# Shaping a helical minibinder against a TIGR03085 family protein

The starting design was a 90-residue minibinder that laid its first and third helices against a largely helical surface of its target, a TIGR03085 family protein from Mycobacteriales.

Target sequence: MPWVRSFASLSEFFVHHEDVRRANRLGPRDDLTPALENALWRNVQRGSRFLSRRIDEVGLDIVWRGTQQRITVRTGDPVAELNGSPGELLLYLFGRQAAAQVAVSGPQAAVDAVRNARFGM

Starting binder sequence: QKEEKEKEELFEAIMKWFKEFEKDLVLYLRNRFGDKDKGFKLIRILKKIFKSPFKSLKRSYEKGDFNDNSFQIILSKLFDLIRLIFRIAQ

Predicted structure:
């Protein structure tokens, strides 16, 4: 729906706020409401292909940890998987790979490609 | 209904979020400047800077104008002012 789609700016705010929180030595948030977490997930769904565009030769899947929700962001062989909460996935996709608590799994060649890639705008 | 409830919950989360963002920025400045006079002045300016975006966001929601476009405008102005504060802090 239009109002849900129109909150892409929420991603920018989330990431910048997390930059401040991590500078204050705080870890991942544990106080996100379901509404906010769902909004962040929708932004992961919408933005992941663009934010991961610099990955070459391998596929990429993204999984909301503890749920059945999976996105095939890029097809390829081999395929790497990013697994985490919506907020941490979004943070990772925006290039905060060191701070984000995201599991990267799959065949080593795919994992290495993801780890070496530059995510973000 | 269900869509209206979700919109209201998102708005309330964003309002709380502005307050938490302000609080975390205040903490950052206090940690950097301690009890120095410059730190107190910057924190006071920061808190003033947050008043306008907070009022604008609430007003936008009450008028039915709350969308990505209006939110982006509010954020852009806020971040510009925050960047100015940190430049002065240098």
């Amino acid at each position: 729906m239009p109002w849900v789609r129109s909150f892409a700016s929420l991603s920018e705010f989330f990431v910048h706020h997390e930059d401040v929180r991590r500078a204050n030595r705080l870890g991942p948030r544990d106080d996100l409401t379901p509404a906010l977490e769902n909004a962040l997930w929708r932004n992961v769904q919408r933005g992941s292909r663009f934010l991961s565009r610099r990955i070459d030769e391998v596929g990429l899947d993204i999984v909301w940890r503890g749920t059945q929700q999976r996105i095939t962001v890029r097809t390829g062989d081999p395929v790497a998987e990013l697994n985490g909460s919506p907020g941490e996935l979004l943070l990772y996709l925006f290039g905060r790979q060191a701070a984000a608590q995201v599991a990267v799994s799959g065949p080593q060649a795919a994992v290495d490609a993801v780890r070496n890639a530059r995510f973000g705008m | 209904q269900k869509e209206e409830k979700e919109k209201e919950e998102l708005f309330e989360a964003i309002m709380k979020w502005f307050k938490e963002f302000e609080k975390d920025l205040v903490l950052y400045l206090r940690n950097r400047f301690g009890d120095k006079d410059k730190g107190f002045k910057l924190i006071r300016i920061l808190k003033k800077i947050f008043k306008s975006p907070f009022k604008s966001l609430k007003r936008s929601y009450e008028k039915g104008d709350f969308n990505d476009n209006s939110f982006q405008i509010i954020l852009s102005k806020l971040f510009d002012l925050i960047r100015l504060i940190f430049r002065i802090a240098q």

Helix 1 ran along the target from Trp3 and Leu36 at one end to Val20, Ala23 and Asn24 at the other. Midway, binder Trp17 nestled among the target's Leu10, Phe13, Phe14, His17 and Leu36. Helix 3 lay alongside, bringing binder Asp68 and Gln72 to the target's Ser6 and Ser9, and binder Leu75 and Phe79 to its Phe13.

All structures and outcomes described here were computed, not measured. Each variant carried a single mutation and was compared with the template, the best design up to that point.

## Along helix 1

With Glu9→Leu, the binder was predicted to hold the target about as strongly as before. Both side chains only grazed target Ala35, so the added hydrophobic surface apparently found little to cover. The template kept Glu9.

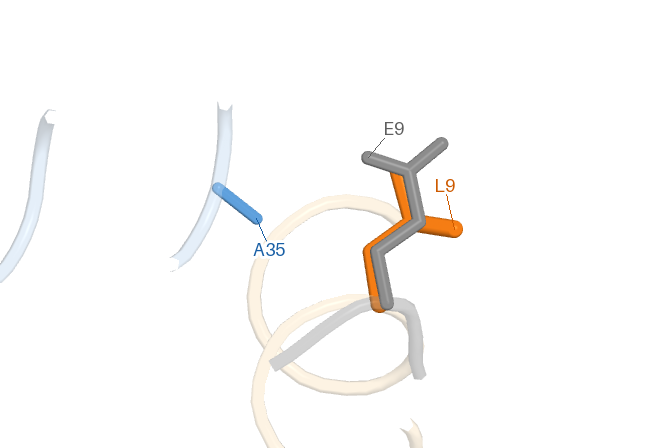
Glu9→Leu beside target Ala35, with the old side chain in gray, the new one in orange and the target in blue. Each close-up shows one of several predicted models, with close polar atoms joined by dashes; the text goes by what most predictions agree on, which may be fewer bonds.

For the Phe21→Ser variant, predicted binding deteriorated. The phenylalanine had rested against target Phe13 and His17, whereas serine reached only His17. A small polar group probably covered this ring-lined surface poorly, and new contacts elsewhere, including a salt bridge from binder Glu6 to target Arg42, did not compensate. The mutation was dropped.

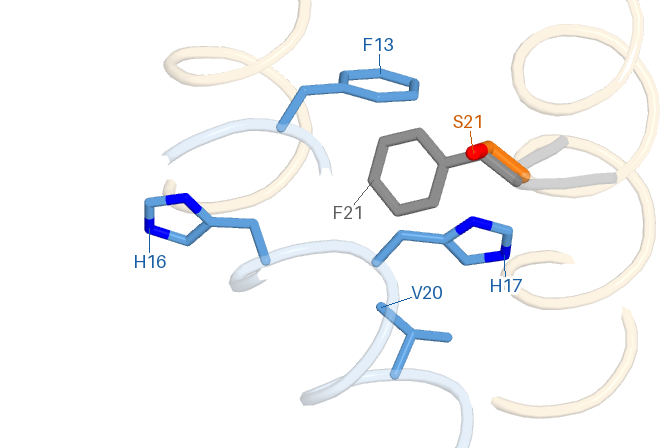
Phe21→Ser with target Phe13, His16, His17 and Val20.

The Asn31→Thr variant showed essentially unchanged binding in the model. Asparagine had merely brushed target Asn24, and threonine made no lasting contact, suggesting that this position contributed little. The template stayed as it was.

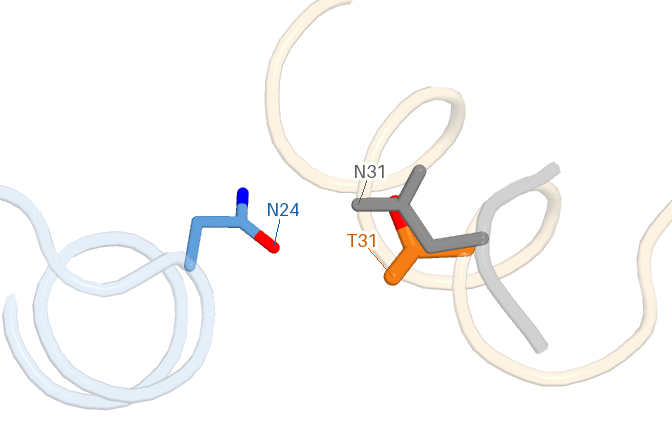
Asn31→Thr near target Asn24.

On introducing Asp24→Tyr, computed affinity increased. Aspartate had touched and hydrogen-bonded to target His17. Tyrosine gave this up and lay against target Arg21, Asn24 and Leu26, preserving the backbone hydrogen bond with Asn24. An aromatic ring can cover both a leucine and the aliphatic stem of an arginine, and this broader coverage plausibly outweighed the lost bond. Binder Glu20 also came into contact with target His17. This variant became the template.

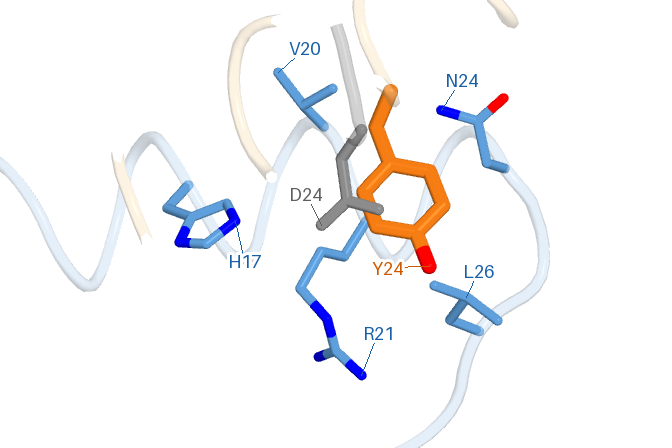
Asp24→Tyr with target His17, Val20, Arg21, Asn24 and Leu26.

Taken on its own, Ala13→Ser appeared to disfavor predicted binding. The alanine methyl group had sat against target Leu36, but serine only skimmed Leu36 and Thr33. A hydroxyl is costly to bury without a partner, which may explain why so small a change mattered. Ala13 was retained.

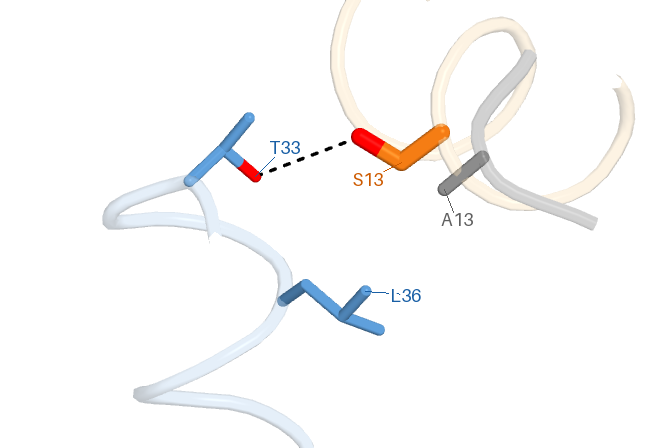
Ala13→Ser beside target Thr33 and Leu36.

With Phe21→Leu, the binder was expected to bind more strongly. Phenylalanine in this template touched target Phe13, His17 and Val20, and leucine kept the latter two. Elsewhere, binder Asp68 and Gln72 gained hydrogen bonds to target Ser6 and Ser9, respectively, and binder Trp17 regained target Leu10 while leaving Arg29 and Leu32. Leucine may have let the helices settle better while, unlike serine, keeping the site hydrophobic. The template now carried Tyr24 and Leu21.

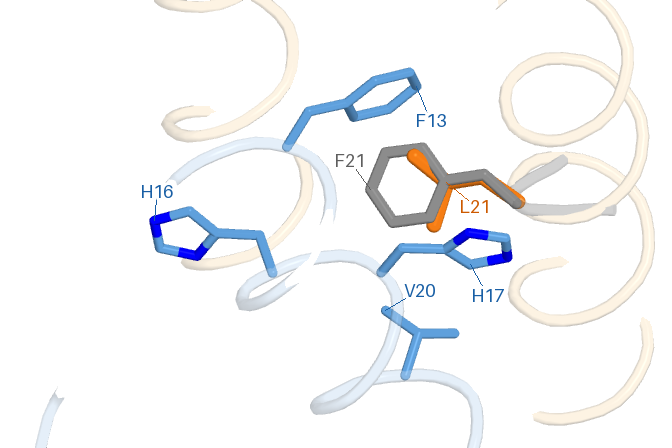
Phe21→Leu with target Phe13, His16, His17 and Val20.

## Around the target's Val20

For the Leu25→Met variant, modelled binding deteriorated sharply. Methionine still met target Val20, as leucine had, so the local contact did not explain the result. Binder Ala13, Glu20 and Tyr24 lost their contacts with target Leu36, His17 and Asn24, respectively, hinting that the longer, flexible side chain had shifted helix 1. The mutation was discarded.

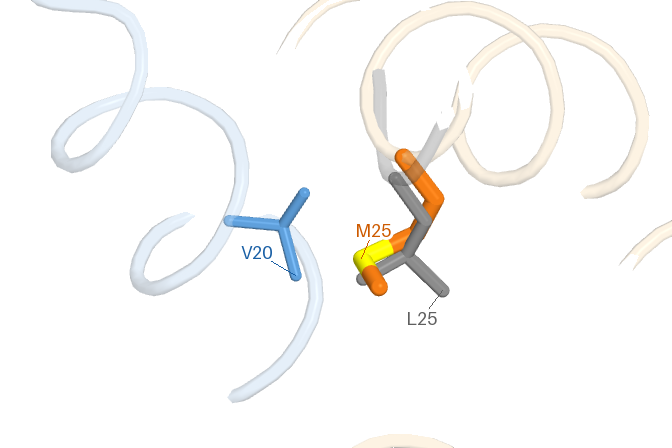
Leu25→Met beside target Val20.

The Ile82→Leu variant showed greatly reduced binding in the prediction. Isoleucine had leaned on target Val20 from helix 3, but its isomer found no stable contact. Binder Phe86 also parted from target Asp19 and Val20, and binder Tyr28 from target Ala23. Since hydrophobicity hardly changed, the position of the side-chain branch was probably what counted. Ile82 remained.

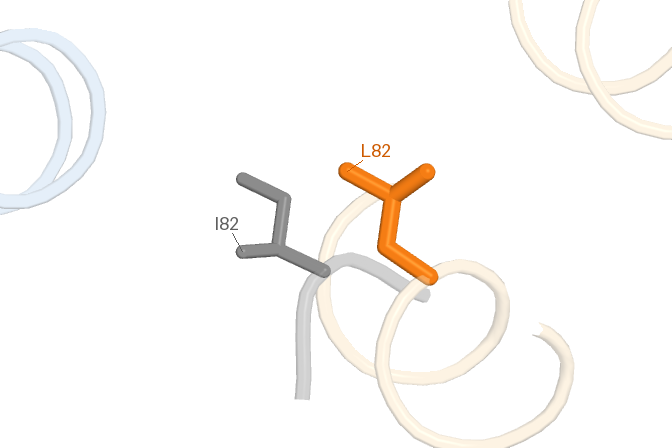
Ile82→Leu, with the old binder overlaid on the new pose and no target residue near enough to draw.

After Leu25→Ala, computed affinity fell steeply. Alanine scarcely reached target Val20, and binder Ile82 lost its hold on the same residue. Together with the methionine result, this suggested that position 25 needed leucine's particular size and shape to support the cluster around the valine. The template kept Leu25.

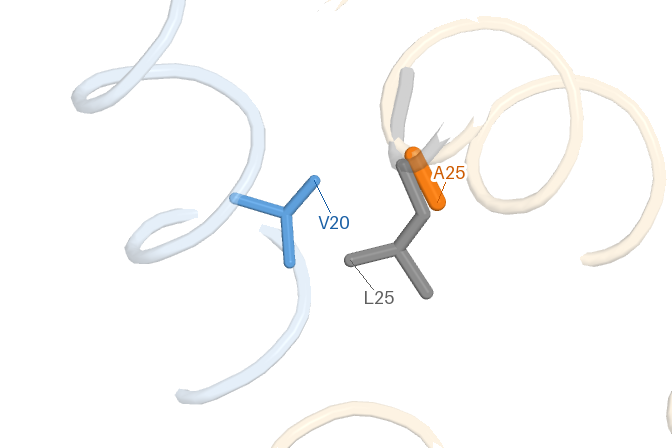
Leu25→Ala beside target Val20.

## Helix 3 and the target's serines

By itself, Asp68→Glu appeared to weaken modelled binding. Aspartate had fitted against target Arg5 and Ser6, hydrogen-bonding to both the backbone and the side chain of the serine. Glutamate contacted target Trp3 instead and made neither bond. The charge was the same, so the extra methylene probably carried the carboxylate out of position. The mutation was not kept.

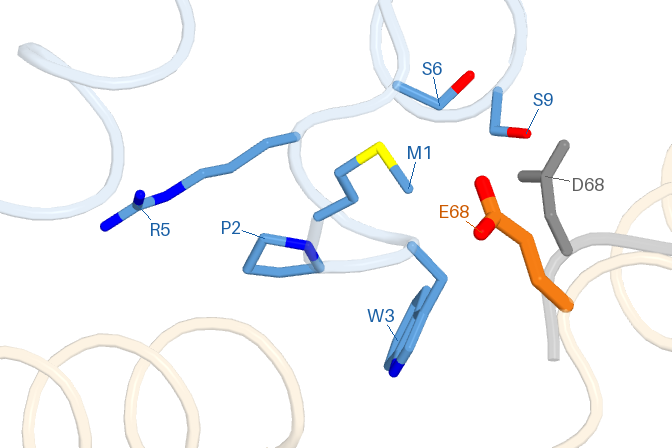
Asp68→Glu with target Met1, Pro2, Trp3, Arg5, Ser6 and Ser9.

With Gln72→His, the binder was predicted to bind less strongly. Both residues hydrogen-bonded to target Ser9, and the contacts offered no clear explanation. The rigid ring may have made that bond with less suitable geometry than the flexible amide. Gln72 stayed in the template.

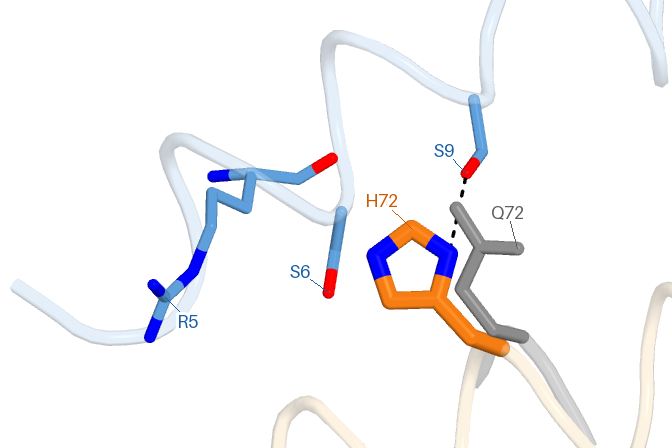
Gln72→His with target Arg5, Ser6 and Ser9.

For the Asp68→Ser variant, expected binding declined. Serine made no persistent contact in place of the aspartate's bonds to target Ser6, and binder Phe71 and Leu75 both left target Ser9. A short, neutral hydroxyl seemed unable to secure this end of helix 3, and Asp68 was retained.

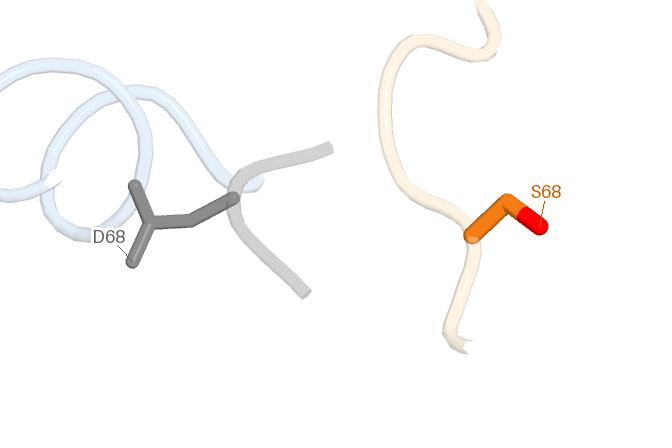
Asp68→Ser, with the old binder superimposed on the new pose and no target residue close enough to show.

## Hydrophobic and charged positions of helix 1

The Leu10→Ser variant showed reduced binding in the model. The binder's leucine had pressed against target Leu36, whereas serine only brushed target Leu10, Leu36 and Ala39. Binder Trp17 also lost target Leu10, and binder Lys16 lost its salt bridge to target Asp31. As at position 13, a polar residue seemed a poor match for this nonpolar patch. The template was unchanged.

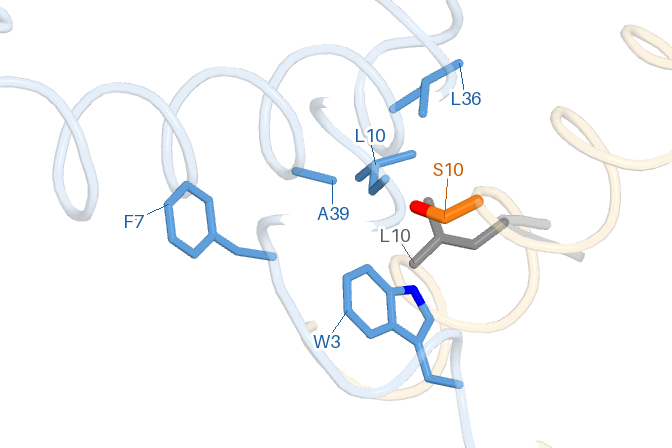
Leu10→Ser with target Trp3, Phe7, Leu10, Leu36 and Ala39.

On introducing Leu21→Ser, predicted affinity dropped greatly. Leucine's nonpolar contacts with target His17 and Val20 gave way to a hydrogen bond with His17, and binder Ile82 also left Val20. Serine had now fared worse than both phenylalanine and leucine, suggesting that hydrogen bonding could not replace hydrophobic bulk here. Leu21 was kept.

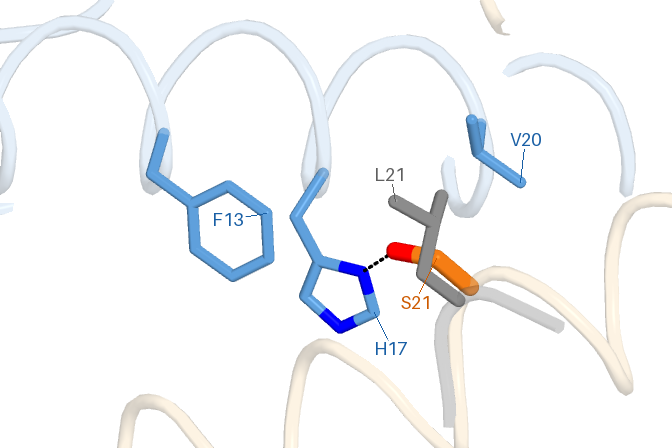
Leu21→Ser with target Phe13, His17 and Val20.

As a lone change, Glu20→Tyr appeared strongly unfavorable to computed binding. Glutamate had lain against target His17 and formed a salt bridge with Arg29 in a target loop, despite the nearby negative charge of target Asp31. Tyrosine touched all three only lightly, and the salt bridge from binder Lys16 to Asp31 vanished too. The loop probably needed complementary charges more than an aromatic surface. The mutation was dropped.

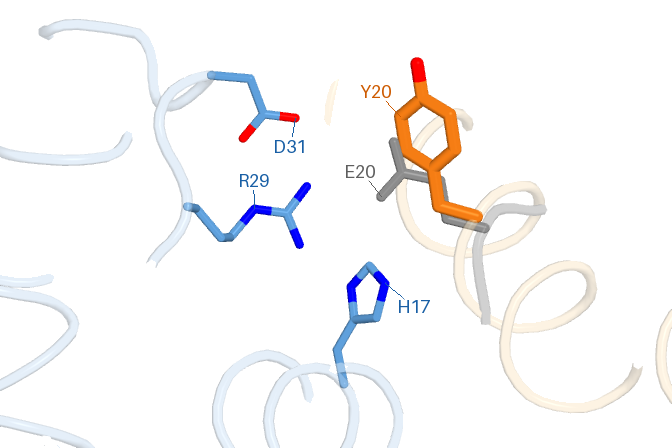
Glu20→Tyr with target His17, Arg29 and Asp31.

With Glu6→Tyr, the binder was expected to hold the target less strongly. Its salt bridge to target Arg42 became a hydrogen bond, while the ring gained contact with target Ala35. That small nonpolar patch apparently did not repay the loss of the charge pair, and Glu6 remained.

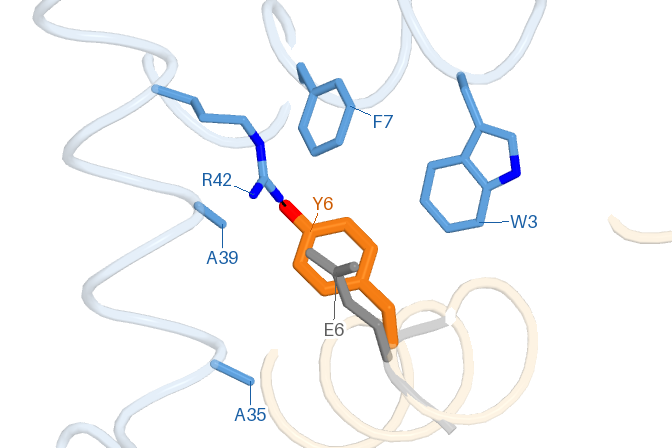
Glu6→Tyr with target Trp3, Phe7, Ala35, Ala39 and Arg42.

## Facing the target's Phe13 and Ser6

For the Phe18→Ile variant, predicted binding worsened. Isoleucine preserved the contact with target Phe13, although binder Lys7 lost target Trp3. The contacts alone did not settle the cause, but a β-branched side chain may have fitted less well than an aromatic ring. The template kept Phe18.

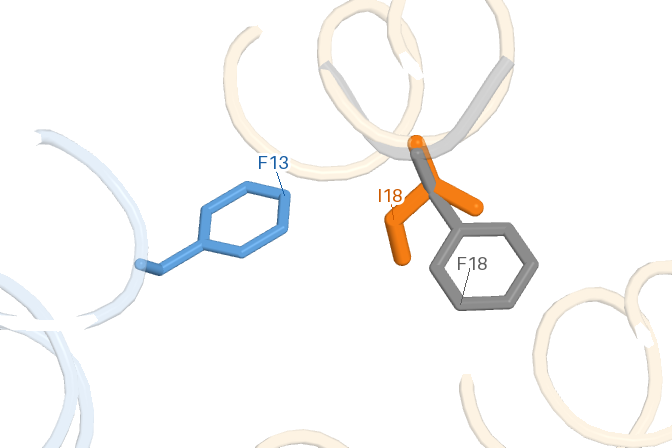
Phe18→Ile beside target Phe13.

The Phe18→Val variant showed reduced modelled binding. Valine also reached target Phe13, but binder Trp17 moved from target Leu10 toward Arg29 and Leu32, and binder Tyr24 lost target Arg21. Both replacements were smaller than phenylalanine and less suited to a helix, so either property could have been responsible. This mutation was also set aside.

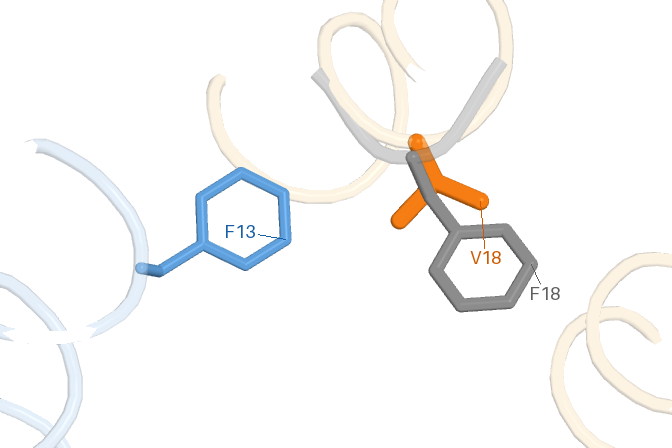
Phe18→Val beside target Phe13.

After Asp68→Ala, computed affinity decreased. Alanine touched target Trp3 but could not reproduce the aspartate's hydrogen bonds to target Ser6, and binder Phe71 and Leu75 again withdrew from target Ser9. Glutamate, serine and alanine had all lost the Ser6 bonds, pointing to a need for a carboxylate at aspartate's reach. Asp68 was retained.

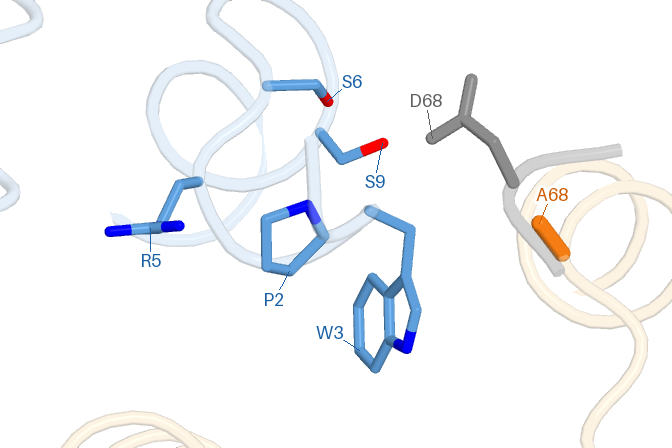
Asp68→Ala with target Pro2, Trp3, Arg5, Ser6 and Ser9.

## What the target wants from a binder

The best design overall carried Phe21→Leu + Asp24→Tyr. It was predicted to bind far better than the starting design, and its interface was modelled with confidence.

Final binder sequence: QKEEKEKEELFEAIMKWFKELEKYLVLYLRNRFGDKDKGFKLIRILKKIFKSPFKSLKRSYEKGDFNDNSFQIILSKLFDLIRLIFRIAQ

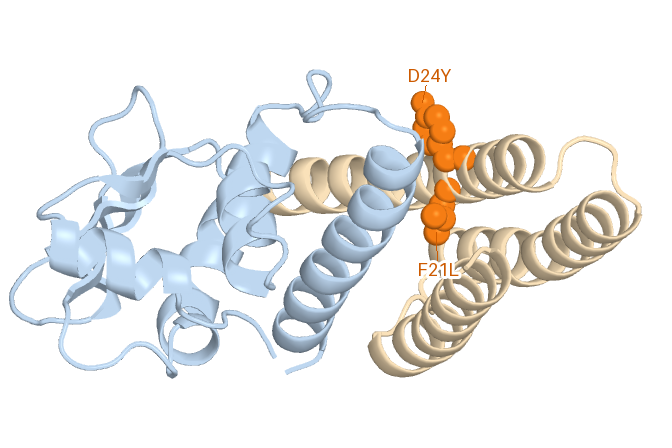
The whole final complex, with the target in pale blue, the binder in pale orange and the side chains that differ from the start as orange spheres.

The predictions favored a closely fitted hydrophobic center. Binder Leu10 and Ala13 covered target Leu36, while Phe18 met target Phe13 together with Trp17, Leu75 and Phe79, which were never varied. Around target Val20, the preferred binder residues were Leu21, Leu25 and Ile82, and even conservative replacements at the last two were heavily penalized. Beyond them, an aromatic Tyr24 suited the surface formed by target Arg21, Asn24 and Leu26.

At the edges, the predictions favored matched polar partners: binder Glu6 for target Arg42, Glu20 for target Arg29, Asp68 for target Ser6 and Gln72 for target Ser9. Binder positions 9 and 31 tolerated the changes tried. The changes to avoid, on these predictions, were serine at the hydrophobic positions, smaller β-branched residues at position 18, tyrosine in place of a salt-bridging glutamate, and any of the tested departures from the length and charge of Asp68.